The binder, an antibody Fv, covers a surface of the Halanaerobium helix-turn-helix domain-containing protein that is made of helices and the strands near the C-terminus. Hydrophobic side chains lie there among acidic and basic ones. Everything said here about structures and binding comes from computational prediction, not measurement.

Target sequence: MGLIEKIADDLDKLNKKIDKLAVEKSVAAAESKFKDKEGLKDFEAAEYLGVSKSSILRHKEQLPHAYLGNRLIFPKSALRKWLTEKSIENVDQKVIEKDGYKIRKLD

Starting design: VH: QVQLVQSGAEVKKPGSSVKVSCEASGVTFSDSAFSWVRQAPGQGLEWMGGIILLSGTTNYAQKFQGRVTITADGLTSTVYMELSRLRSEDTAVYFCARAITLGGPFPLGMLIWGQGTMVTVSA VL: DIQMTQSPSSLSASVGDRVTITCRASQSISKQLNWYQQKPGKAPSLLIFSVLFMISGVPSRFSGSGSGTDFTLTISSLQPEDFATYYCQQTWDYPWTFGQGTKVEIK

The predicted pose of the binder on its target:
């Protein structure tokens, strides 16, 4: 839950990107819940990211979104790509250990 | 130590199905993501599909949609790939691979590979 | 589907040569590009993932670069053990796709 809470905190700050974004269990659960729905409404995107609806709307311009007519839609696959890209960009550690391997971040 | 051990080689007739197993050890299975990749003799790598266990989400390459099913059994820490309606063109080595993640369920690459399972489809 | 095109399909080089393999994506994939090495009769080995992360044990003569659509794997001083086939792979969107491979032969 620490990562999802951190995502919520970072999204509530102006001009922020998710510096330490990693995917948490609640994001995985939301992925399962919305498995057959690509176009998420604001409250669904909030659930997907583990944040409040007001946070989604307040930070809309920093999130992938589209309009279908006048209806605001958050494409689920775009949110996934956005989260993944931020997690790659924001790795601060030069060395990560995973599955008995060390992984070096290149400069 | 992390290992993926696959079931043994199989010879199959056209029209039948094959189910290849991939047993994982040395990892927490439930937070893993796995892919299946095949390689026909003398050919390149072809991603068939994958499973993200935290969400139960599967994704399949369009070419195999409707013929491939990827499942997992948490009690035995085993992932399965079943390919149906086999053709001679399905003759290949089938690899399972466990993904690397950066603190979440979305996979970024295939770090740990099984030894491969040869499936030969001939009349 | 995102098409991945590798160049060249094969090459022959001498020990000590600088070898460059390129990979082009049919659309932007940000930095979600991986490199694998495969020796005959073996499973592939992950060298570099997401352009930025190198697996421990991969020699420092290997490096990767690129973003968007154009990516490069470089071997700064080719060694006899580098005889292998190299594959790029994108993880930006499903289905994941590989390049056709580049076979490197040592003269």
């Amino acid at each position: 839950m620490g990562l999802i809470e951190k995502i919520a905190d970072d999204l509530d700050k102006l001009n922020k990107k998710i510096d330490k974004l990693a995917v948490e269990k609640s994001v995985a659960a939301a992925e399962s819940k919305f498995k057959d729905k690509e176009g998420l409404k604001d409250f669904e995107a909030a659930e997907y990211l583990g944040v409040s609806k007001s946070s989604i709307l307040r930070h809309k311009e920093q999130l992938p979104h589209a309009y279908l007519g006048n209806r605001l839609i958050f494409p689920k696959s775009a949110l996934r790509k956005w989260l993944t890209e931020k997690s790659i960009e924001n790795v601060d550690q030069k060395v990560i250990e995973k599955d008995g391997y060390k992984i070096r971040k290149l400069d | 130590q992390v290992q993926l051990v696959q079931s043994g080689a199989e010879v199959k007739k056209p029209g039948s199905s094959v189910k290849v197993s991939c047993e994982a050890s040395g990892v927490t299975f439930s937070d893993s993501a796995f892919s299946w990749v095949r390689q026909a003799p003398g050919q390149g790598l072809e991603w068939m599909g994958g499973i993200i266990l935290l969400s139960g989400t599967t994704n399949y390459a369009q070419k195999f949609q409707g013929r491939v099913t990827i499942t997992a059994d948490g009690l035995t820490s085993t992932v399965y790939m079943e390919l149906s309606r086999l053709r001679s063109e399905d003759t290949a080595v089938y690899f399972c691979a466990r993904a690397i993640t950066l603190g979440g369920p979305f996979p970024l690459g295939m770090l740990i590979w099984g030894q491969g399972t040869m499936v030969t489809v001939s009349a | 589907d995102i098409q991945m095109t590798q160049s060249p399909s094969s090459l022959s080089a001498s020990v000590g040569d600088r070898v460059t393999i390129t990979c082009r994506a049919s659309q932007s994939i940000s930095k979600q590009l991986n490199w694998y090495q495969q020796k005959p009769g073996k499973a592939p080995s992950l060298l570099i993932f997401s352009v930025l992360f190198m697996i421990s044990g991969v020699p420092s003569r290997f490096s990767g670069s690129g973003s968007g659509t154009d990516f490069t794997l470089t071997i700064s001083s080719l060694q006899p053990e580098d005889f292998a086939t190299y594959y790029c792979q994108q993880t930006w969107d499903y289905p994941w796709t590989f390049g056709q491979g580049t076979k490197v032969e040592i003269k």

Binder residues are marked HC (heavy chain) or LC (light chain), and unmarked residues belong to the target. Numbering is sequential along each chain and follows no antibody scheme. Each step modifies the running best, initially the starting design, and is compared with it.

Step 1 combines S to D at HC position 55, in CDR-H2, with F to V at LC position 53, in CDR-L2. Predicted binding is much weaker, and both are discarded. HC S55 lies against A28 and E31 and forms a backbone hydrogen bond with S32, while LC F53 packs among I88, V91, I96, I103 and K105. Aspartate may be repelled by E31, and valine would fill less of the hydrophobic patch. The variant cannot be placed reliably on the target, however, and the two effects cannot be separated.

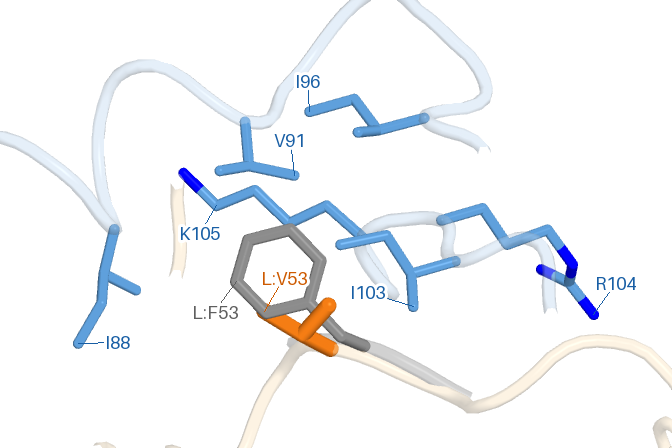
F to V at LC position 53 near I88, V91, I96, I103 and K105, with the old side chain gray, the new one orange and target residues blue. Throughout, dashed lines are the polar contacts of just the one model drawn; the text goes by what most predictions agree on, which may be fewer bonds.

Step 2 changes I to V at HC position 112, in CDR-H3, and predicted affinity is essentially unchanged. Both side chains rest against Y101, so the extra methylene of isoleucine appears to add little. The running best keeps isoleucine.

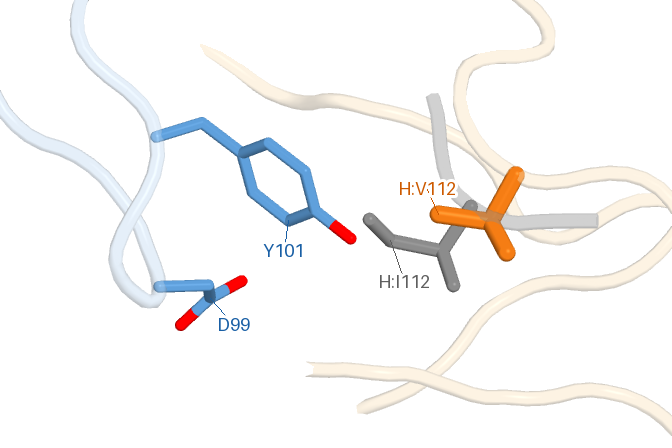
I to V at HC position 112, beside D99 and Y101.

Step 3 substitutes L to V at HC position 102, also in CDR-H3. Predicted affinity rises, and the variant becomes the running best. Leucine only grazes A22, S87, V91 and I96, whereas valine settles against V91, although LC S50 loses its contact with I88. The shorter, branched side chain may fit this hydrophobic spot more closely.

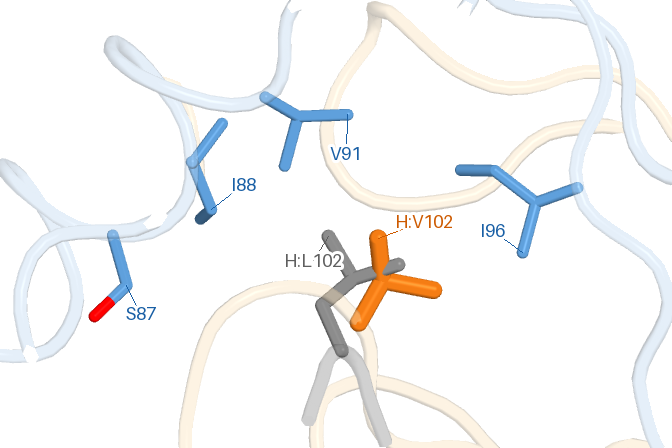
L to V at HC position 102, near S87, I88, V91 and I96.

Step 4 pairs P to Q at HC position 105, in CDR-H3, with L to Y at LC position 52, in CDR-L2. The variant is expected to be a much weaker binder and is dropped. In the running best, HC P105 touches V27, and LC L52 pairs backbone to backbone with L106. No dependable model of the new complex emerges, so the loss cannot be assigned to either substitution.

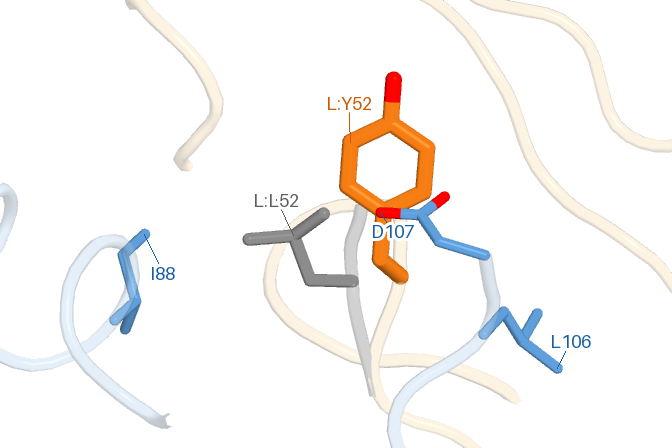
L to Y at LC position 52, near I88, L106 and D107.

Step 5 makes a single substitution, P to L at HC position 105. Predicted affinity falls sharply, and proline stays. Leucine could in principle replace the hydrophobic contact with V27, but the variant has no well-defined binding position. Proline also restricts the backbone, which suggests a role in shaping CDR-H3.

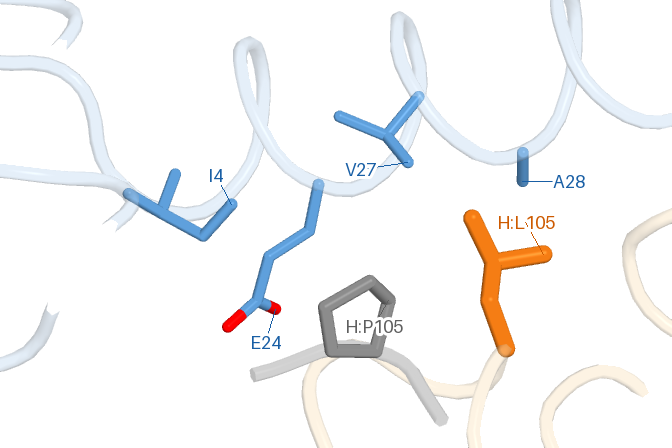
P to L at HC position 105, with the variant laid onto the earlier design's pose near I4, E24, V27 and A28.

Step 6 tests P to I at HC position 105. Predicted binding is much weaker, and the substitution is rejected. The placement is again too uncertain to show what becomes of the V27 contact. Every replacement tried here, polar or hydrophobic, accompanies a large loss, consistent with a need for the compact, rigid proline ring.

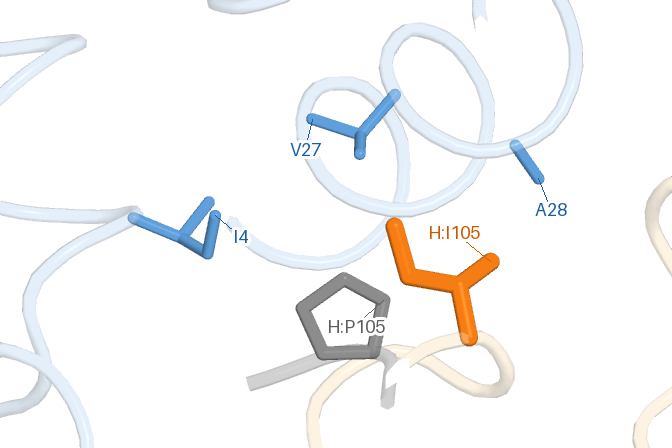
P to I at HC position 105, with the variant laid onto the earlier design's pose near I4, V27 and A28.

Step 7 introduces S to R at HC position 55, with no clear change in predicted affinity. Arginine gives up the serine's contacts with A28 and E31 and hydrogen bonds to the backbone of Y48. HC P105 gains L83, but it and HC F106 leave V27, and HC L54 leaves A28. These gains and losses appear to cancel, and serine is retained.

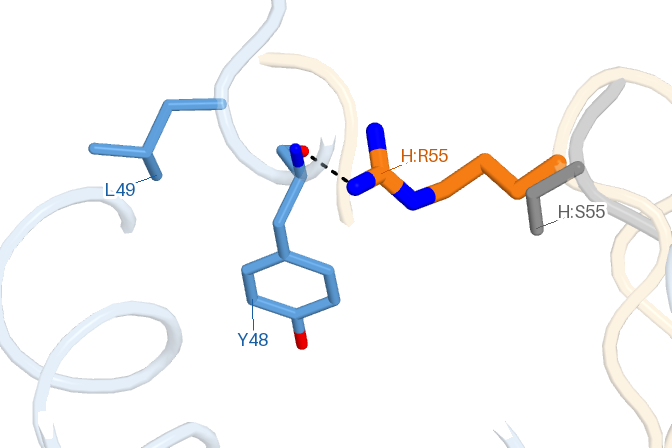
S to R at HC position 55, with the old binder laid onto the new pose near Y48 and L49.

Step 8 changes S to Q at LC position 56, in CDR-L2. Predicted binding stays about level, and the substitution is not kept. Glutamine preserves the packing and backbone pairing with K102 but lacks the serine's additional hydrogen bond to that backbone. The main chain probably matters more here than the side chain.

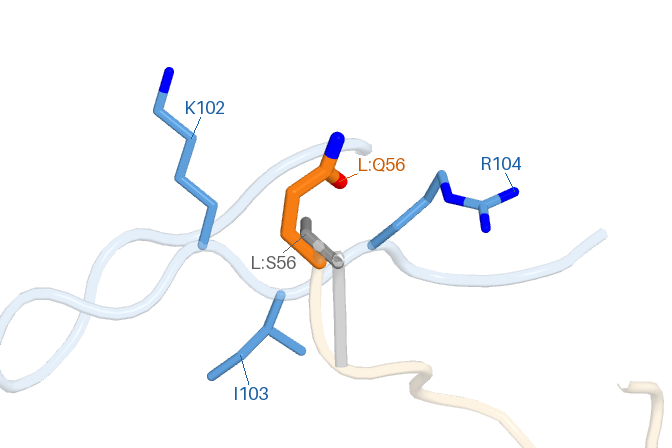
S to Q at LC position 56, alongside K102, I103 and R104.

Step 9 alters CDR-L3 with W to M at LC position 92 and Y to K at LC position 94. Predicted affinity is much lower, and neither is carried forward. Tryptophan lies against K81 and E85, and tyrosine against R80. Methionine only brushes R80 and K81, lysine finds no stable partner, and the salt bridge from LC D93 to R80 disappears. Broad rings plausibly suit the long side chains of this helix, and lysine brings like charge to a basic patch, but the separate contributions are unknown.

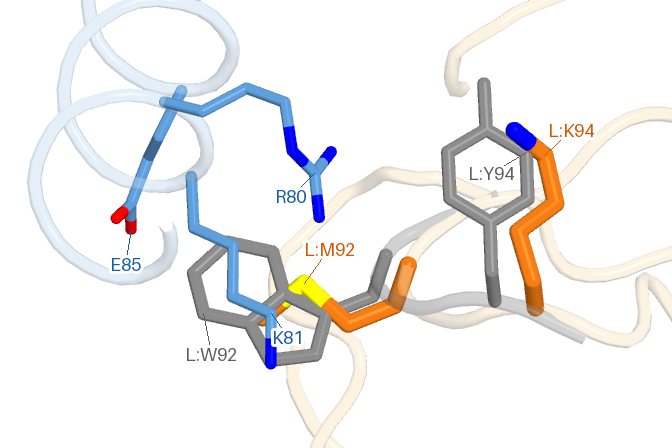
W to M at LC position 92 and Y to K at LC position 94, facing R80, K81 and E85.

Step 10 substitutes L to F at HC position 108, in CDR-H3. A much weaker binder is expected, so leucine remains. Leucine packs against I88, whereas phenylalanine holds no lasting contact with the target, and HC V102 comes away from V91. New contacts elsewhere with D99 and I103 do not compensate. The ring may be too bulky for the space beside I88.

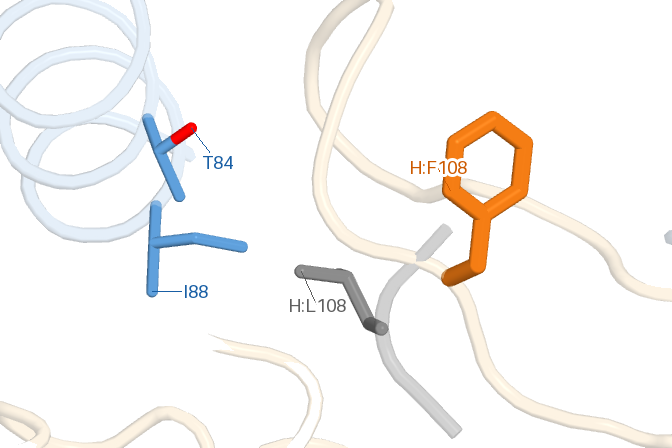
L to F at HC position 108, near T84 and I88.

Step 11 makes the substitution S to Y at HC position 55. Predicted binding is stronger, and this design becomes the running best. Tyrosine keeps the contacts with A28 and E31 and extends to V27. HC T57 now reaches E31, HC P105 reaches V23 and HC T101 hydrogen bonds to K20, while HC L54 leaves A28 and HC V102 leaves V91. The ring probably covers the small hydrophobic residues of this helix more fully than serine can.

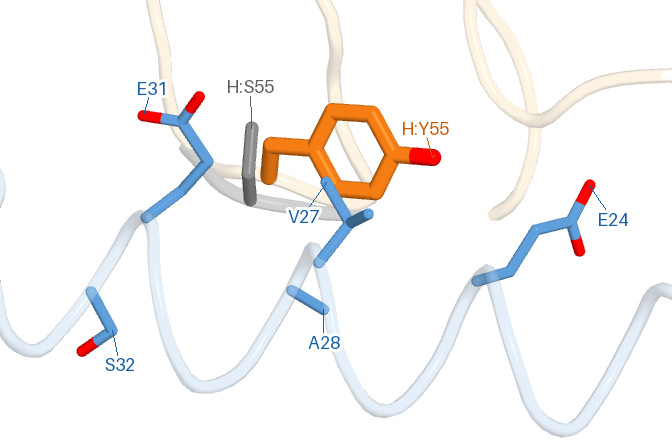
S to Y at HC position 55, near E24, V27, A28, E31 and S32.

Step 12 combines L to K at HC position 54, in CDR-H2, with G to L at HC position 103, in CDR-H3. Predicted affinity hardly moves, and the pair is not adopted. Lysine adds a salt bridge to the existing contact with E24 but sits near the like charge of K20. Leucine packs against V91, which glycine only skims. HC T101 meanwhile loses its hydrogen bonds with K20 and K98, which may offset the additions.

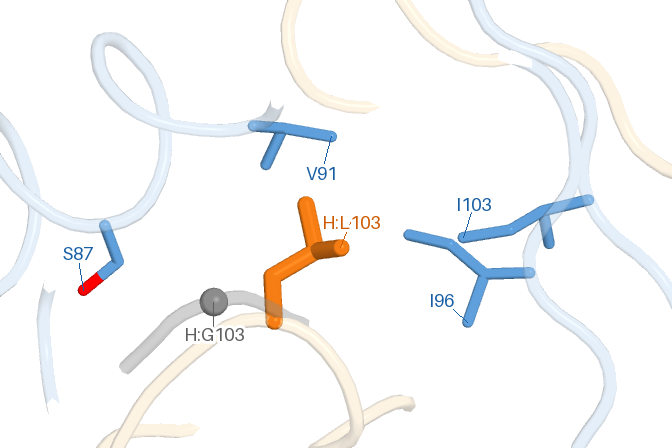
G to L at HC position 103, near S87, V91, I96 and I103.

Step 13 applies L to K at HC position 54 alone, and predicted binding is about the same. Both residues lie against E24, and lysine also forms a salt bridge with it. An exposed ion pair often gains little once the cost of displacing water is paid, which may apply here. Leucine is kept.

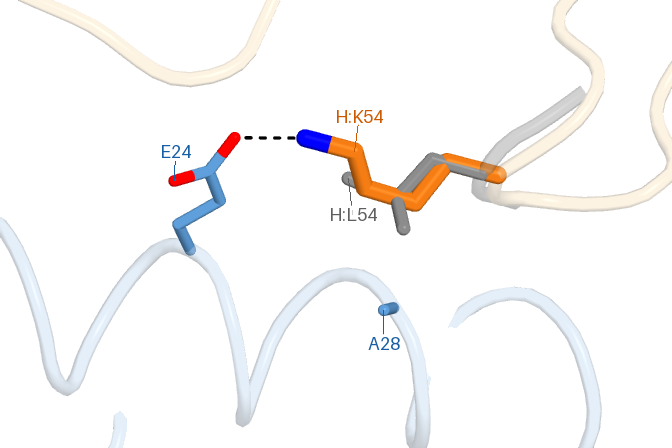
L to K at HC position 54, beside E24 and A28.

Step 14 changes L to G at HC position 111, in CDR-H3. Predicted affinity falls, and the running best stands. Leucine packs against Y101, which glycine scarcely reaches. HC I100 gains a contact with that ring, but HC V2 leaves D99 and HC T57 leaves E31, while HC L54 shifts from E24 to A28. In this background, the rearrangement apparently fails to replace the lost packing.

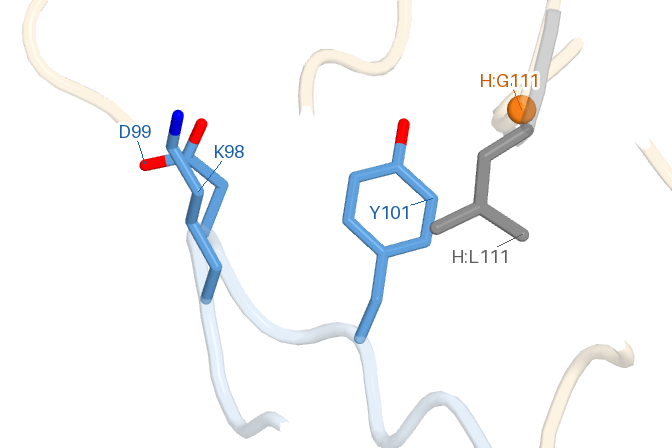
L to G at HC position 111, near K98, D99 and Y101.

Step 15 substitutes R to I at HC position 98, at the base of CDR-H3. The variant is expected to be a weaker binder and is set aside. Arginine packs against D99 and forms a salt bridge with it, whereas isoleucine makes no persistent contact. HC T101 also loses its hydrogen bonds with K20 and K98, though new contacts form with S87 and V91. A long, positive side chain seems better suited to this acidic turn.

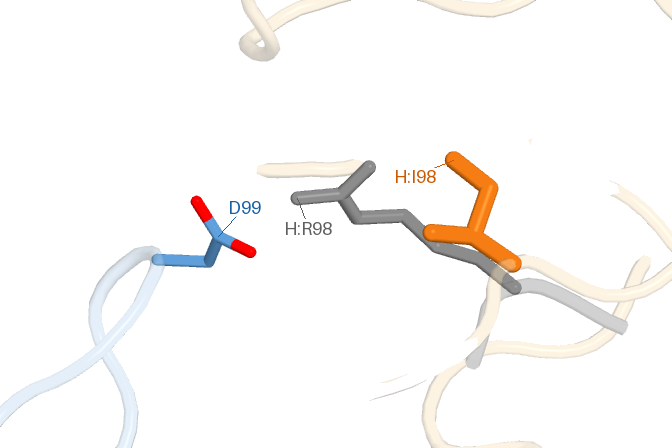
R to I at HC position 98, opposite D99.

Step 16 introduces S to R at LC position 30, in CDR-L1. Predicted affinity is comparable, and serine stays. A salt bridge replaces the hydrogen bond to E85, but LC Q32 leaves T84 and LC W92 loses its backbone hydrogen bond with R80. As at E24, an added ion pair brings no evident net benefit.

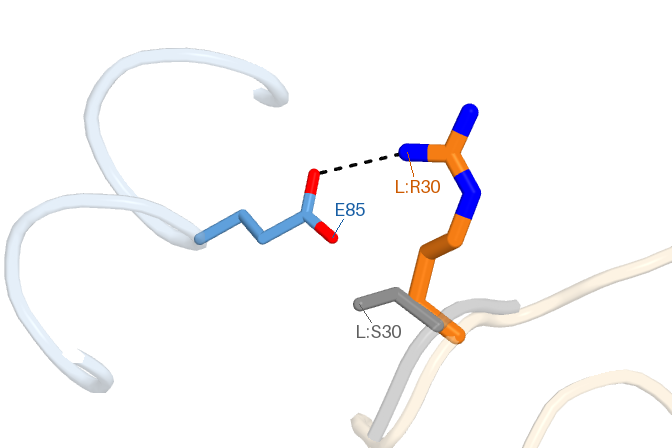
S to R at LC position 30, next to E85.

Step 17 combines G to L at HC position 103 with L to G at HC position 111. Predicted affinity is higher, and both enter the running best. The new leucine packs against V91, while the new glycine makes only marginal contact with Y101. The backbones of HC R98 and HC A99 now hydrogen bond with Y101, and HC R98 also bonds to the backbone of D99. HC V2 leaves D99, and HC T101 loses its earlier bonds with K20 and K98.

The two substitutions seem to depend on each other, since glycine alone lowers predicted affinity in step 14 and leucine gives no gain alongside lysine in step 12. One interpretation is that HC L103 steadies the loop on V91 while HC G111 leaves room for Y101 to approach the loop's backbone.

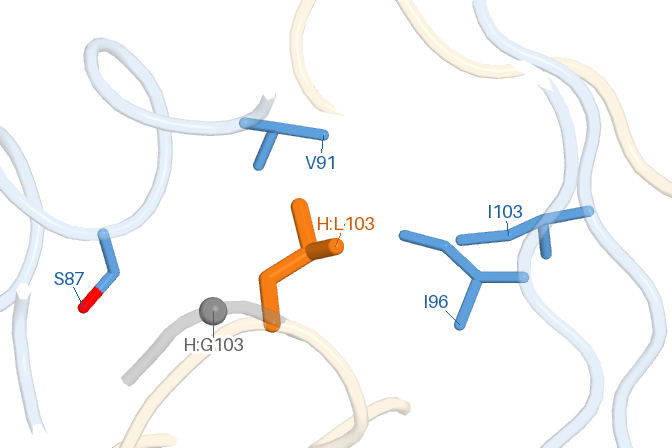
G to L at HC position 103, with S87, V91, I96 and I103.

Step 18 changes Y to D at HC position 55. Predicted binding is much weaker, and tyrosine is retained. The ring lies across E24, V27 and A28, whereas aspartate sits at the fringe of A28, E31 and S32. HC T57 leaves E31, HC T101 loses a backbone hydrogen bond with K20, and HC P105 shifts from V23 to V27. Lost packing and a negative charge near glutamates are the likely causes. Aspartate may therefore contribute to the loss in step 1 as well.

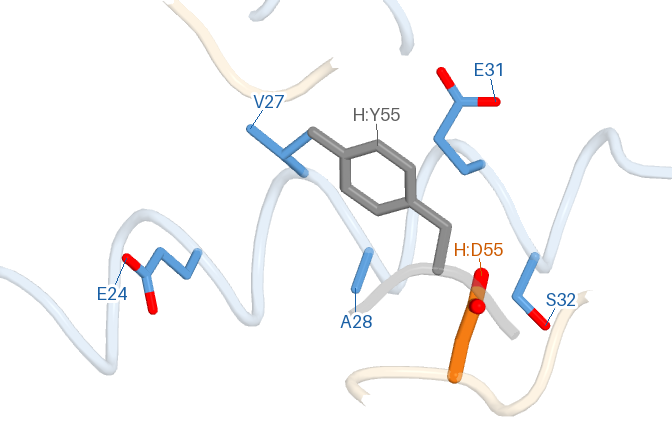
Y to D at HC position 55, near E24, V27, A28, E31 and S32.

The best design overall comes from step 17. It carries S to Y at position 55, L to V at position 102, G to L at position 103 and L to G at position 111, all in HC. Its interface is confidently modelled, and its predicted affinity is much higher than that of the starting design.

Final design: VH: QVQLVQSGAEVKKPGSSVKVSCEASGVTFSDSAFSWVRQAPGQGLEWMGGIILLYGTTNYAQKFQGRVTITADGLTSTVYMELSRLRSEDTAVYFCARAITVLGPFPLGMGIWGQGTMVTVSA VL: DIQMTQSPSSLSASVGDRVTITCRASQSISKQLNWYQQKPGKAPSLLIFSVLFMISGVPSRFSGSGSGTDFTLTISSLQPEDFATYYCQQTWDYPWTFGQGTKVEIK

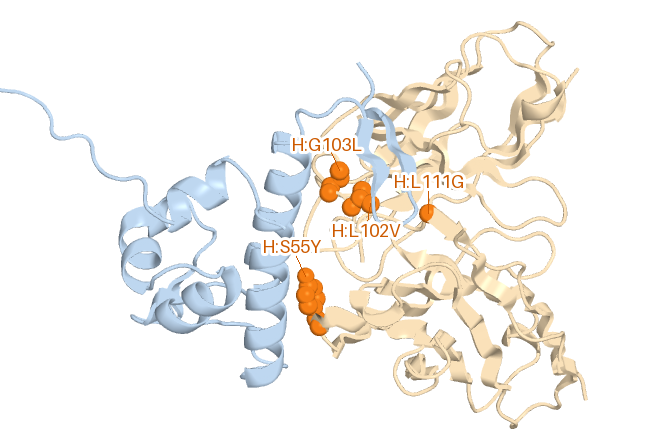
The whole final complex, with the target pale blue, the binder pale orange and the side chains that differ from the start as orange spheres.

On this target, the predictions favor well-fitted hydrophobic packing supported by backbone hydrogen bonds. The helix bearing V23, V27 and A28 is best matched by an aromatic ring at HC 55 and proline at HC 105, with HC F106 bridging to Y48, R80 and L83. Near I88 and V91, the preferred side chains are aliphatic: leucine at HC 108, valine at HC 102, and leucine at HC 103 together with glycine at HC 111. Arginine is favored at HC 98, facing D99. The light chain keeps LC W92, LC D93 and LC Y94 against R80, K81 and E85, and LC F53 against V91 and K105, while CDR-L2 pairs with the backbone of K102, R104 and L106. These light-chain features are supported by their contacts and by combined substitutions only.

The predictions argue against aspartate at HC 55, replacing HC P105, phenylalanine at HC 108, isoleucine at HC 98, glycine at HC 111 on its own, and removing both CDR-L3 rings. Extra salt bridges to E24 or E85 are tolerated but offer no predicted gain.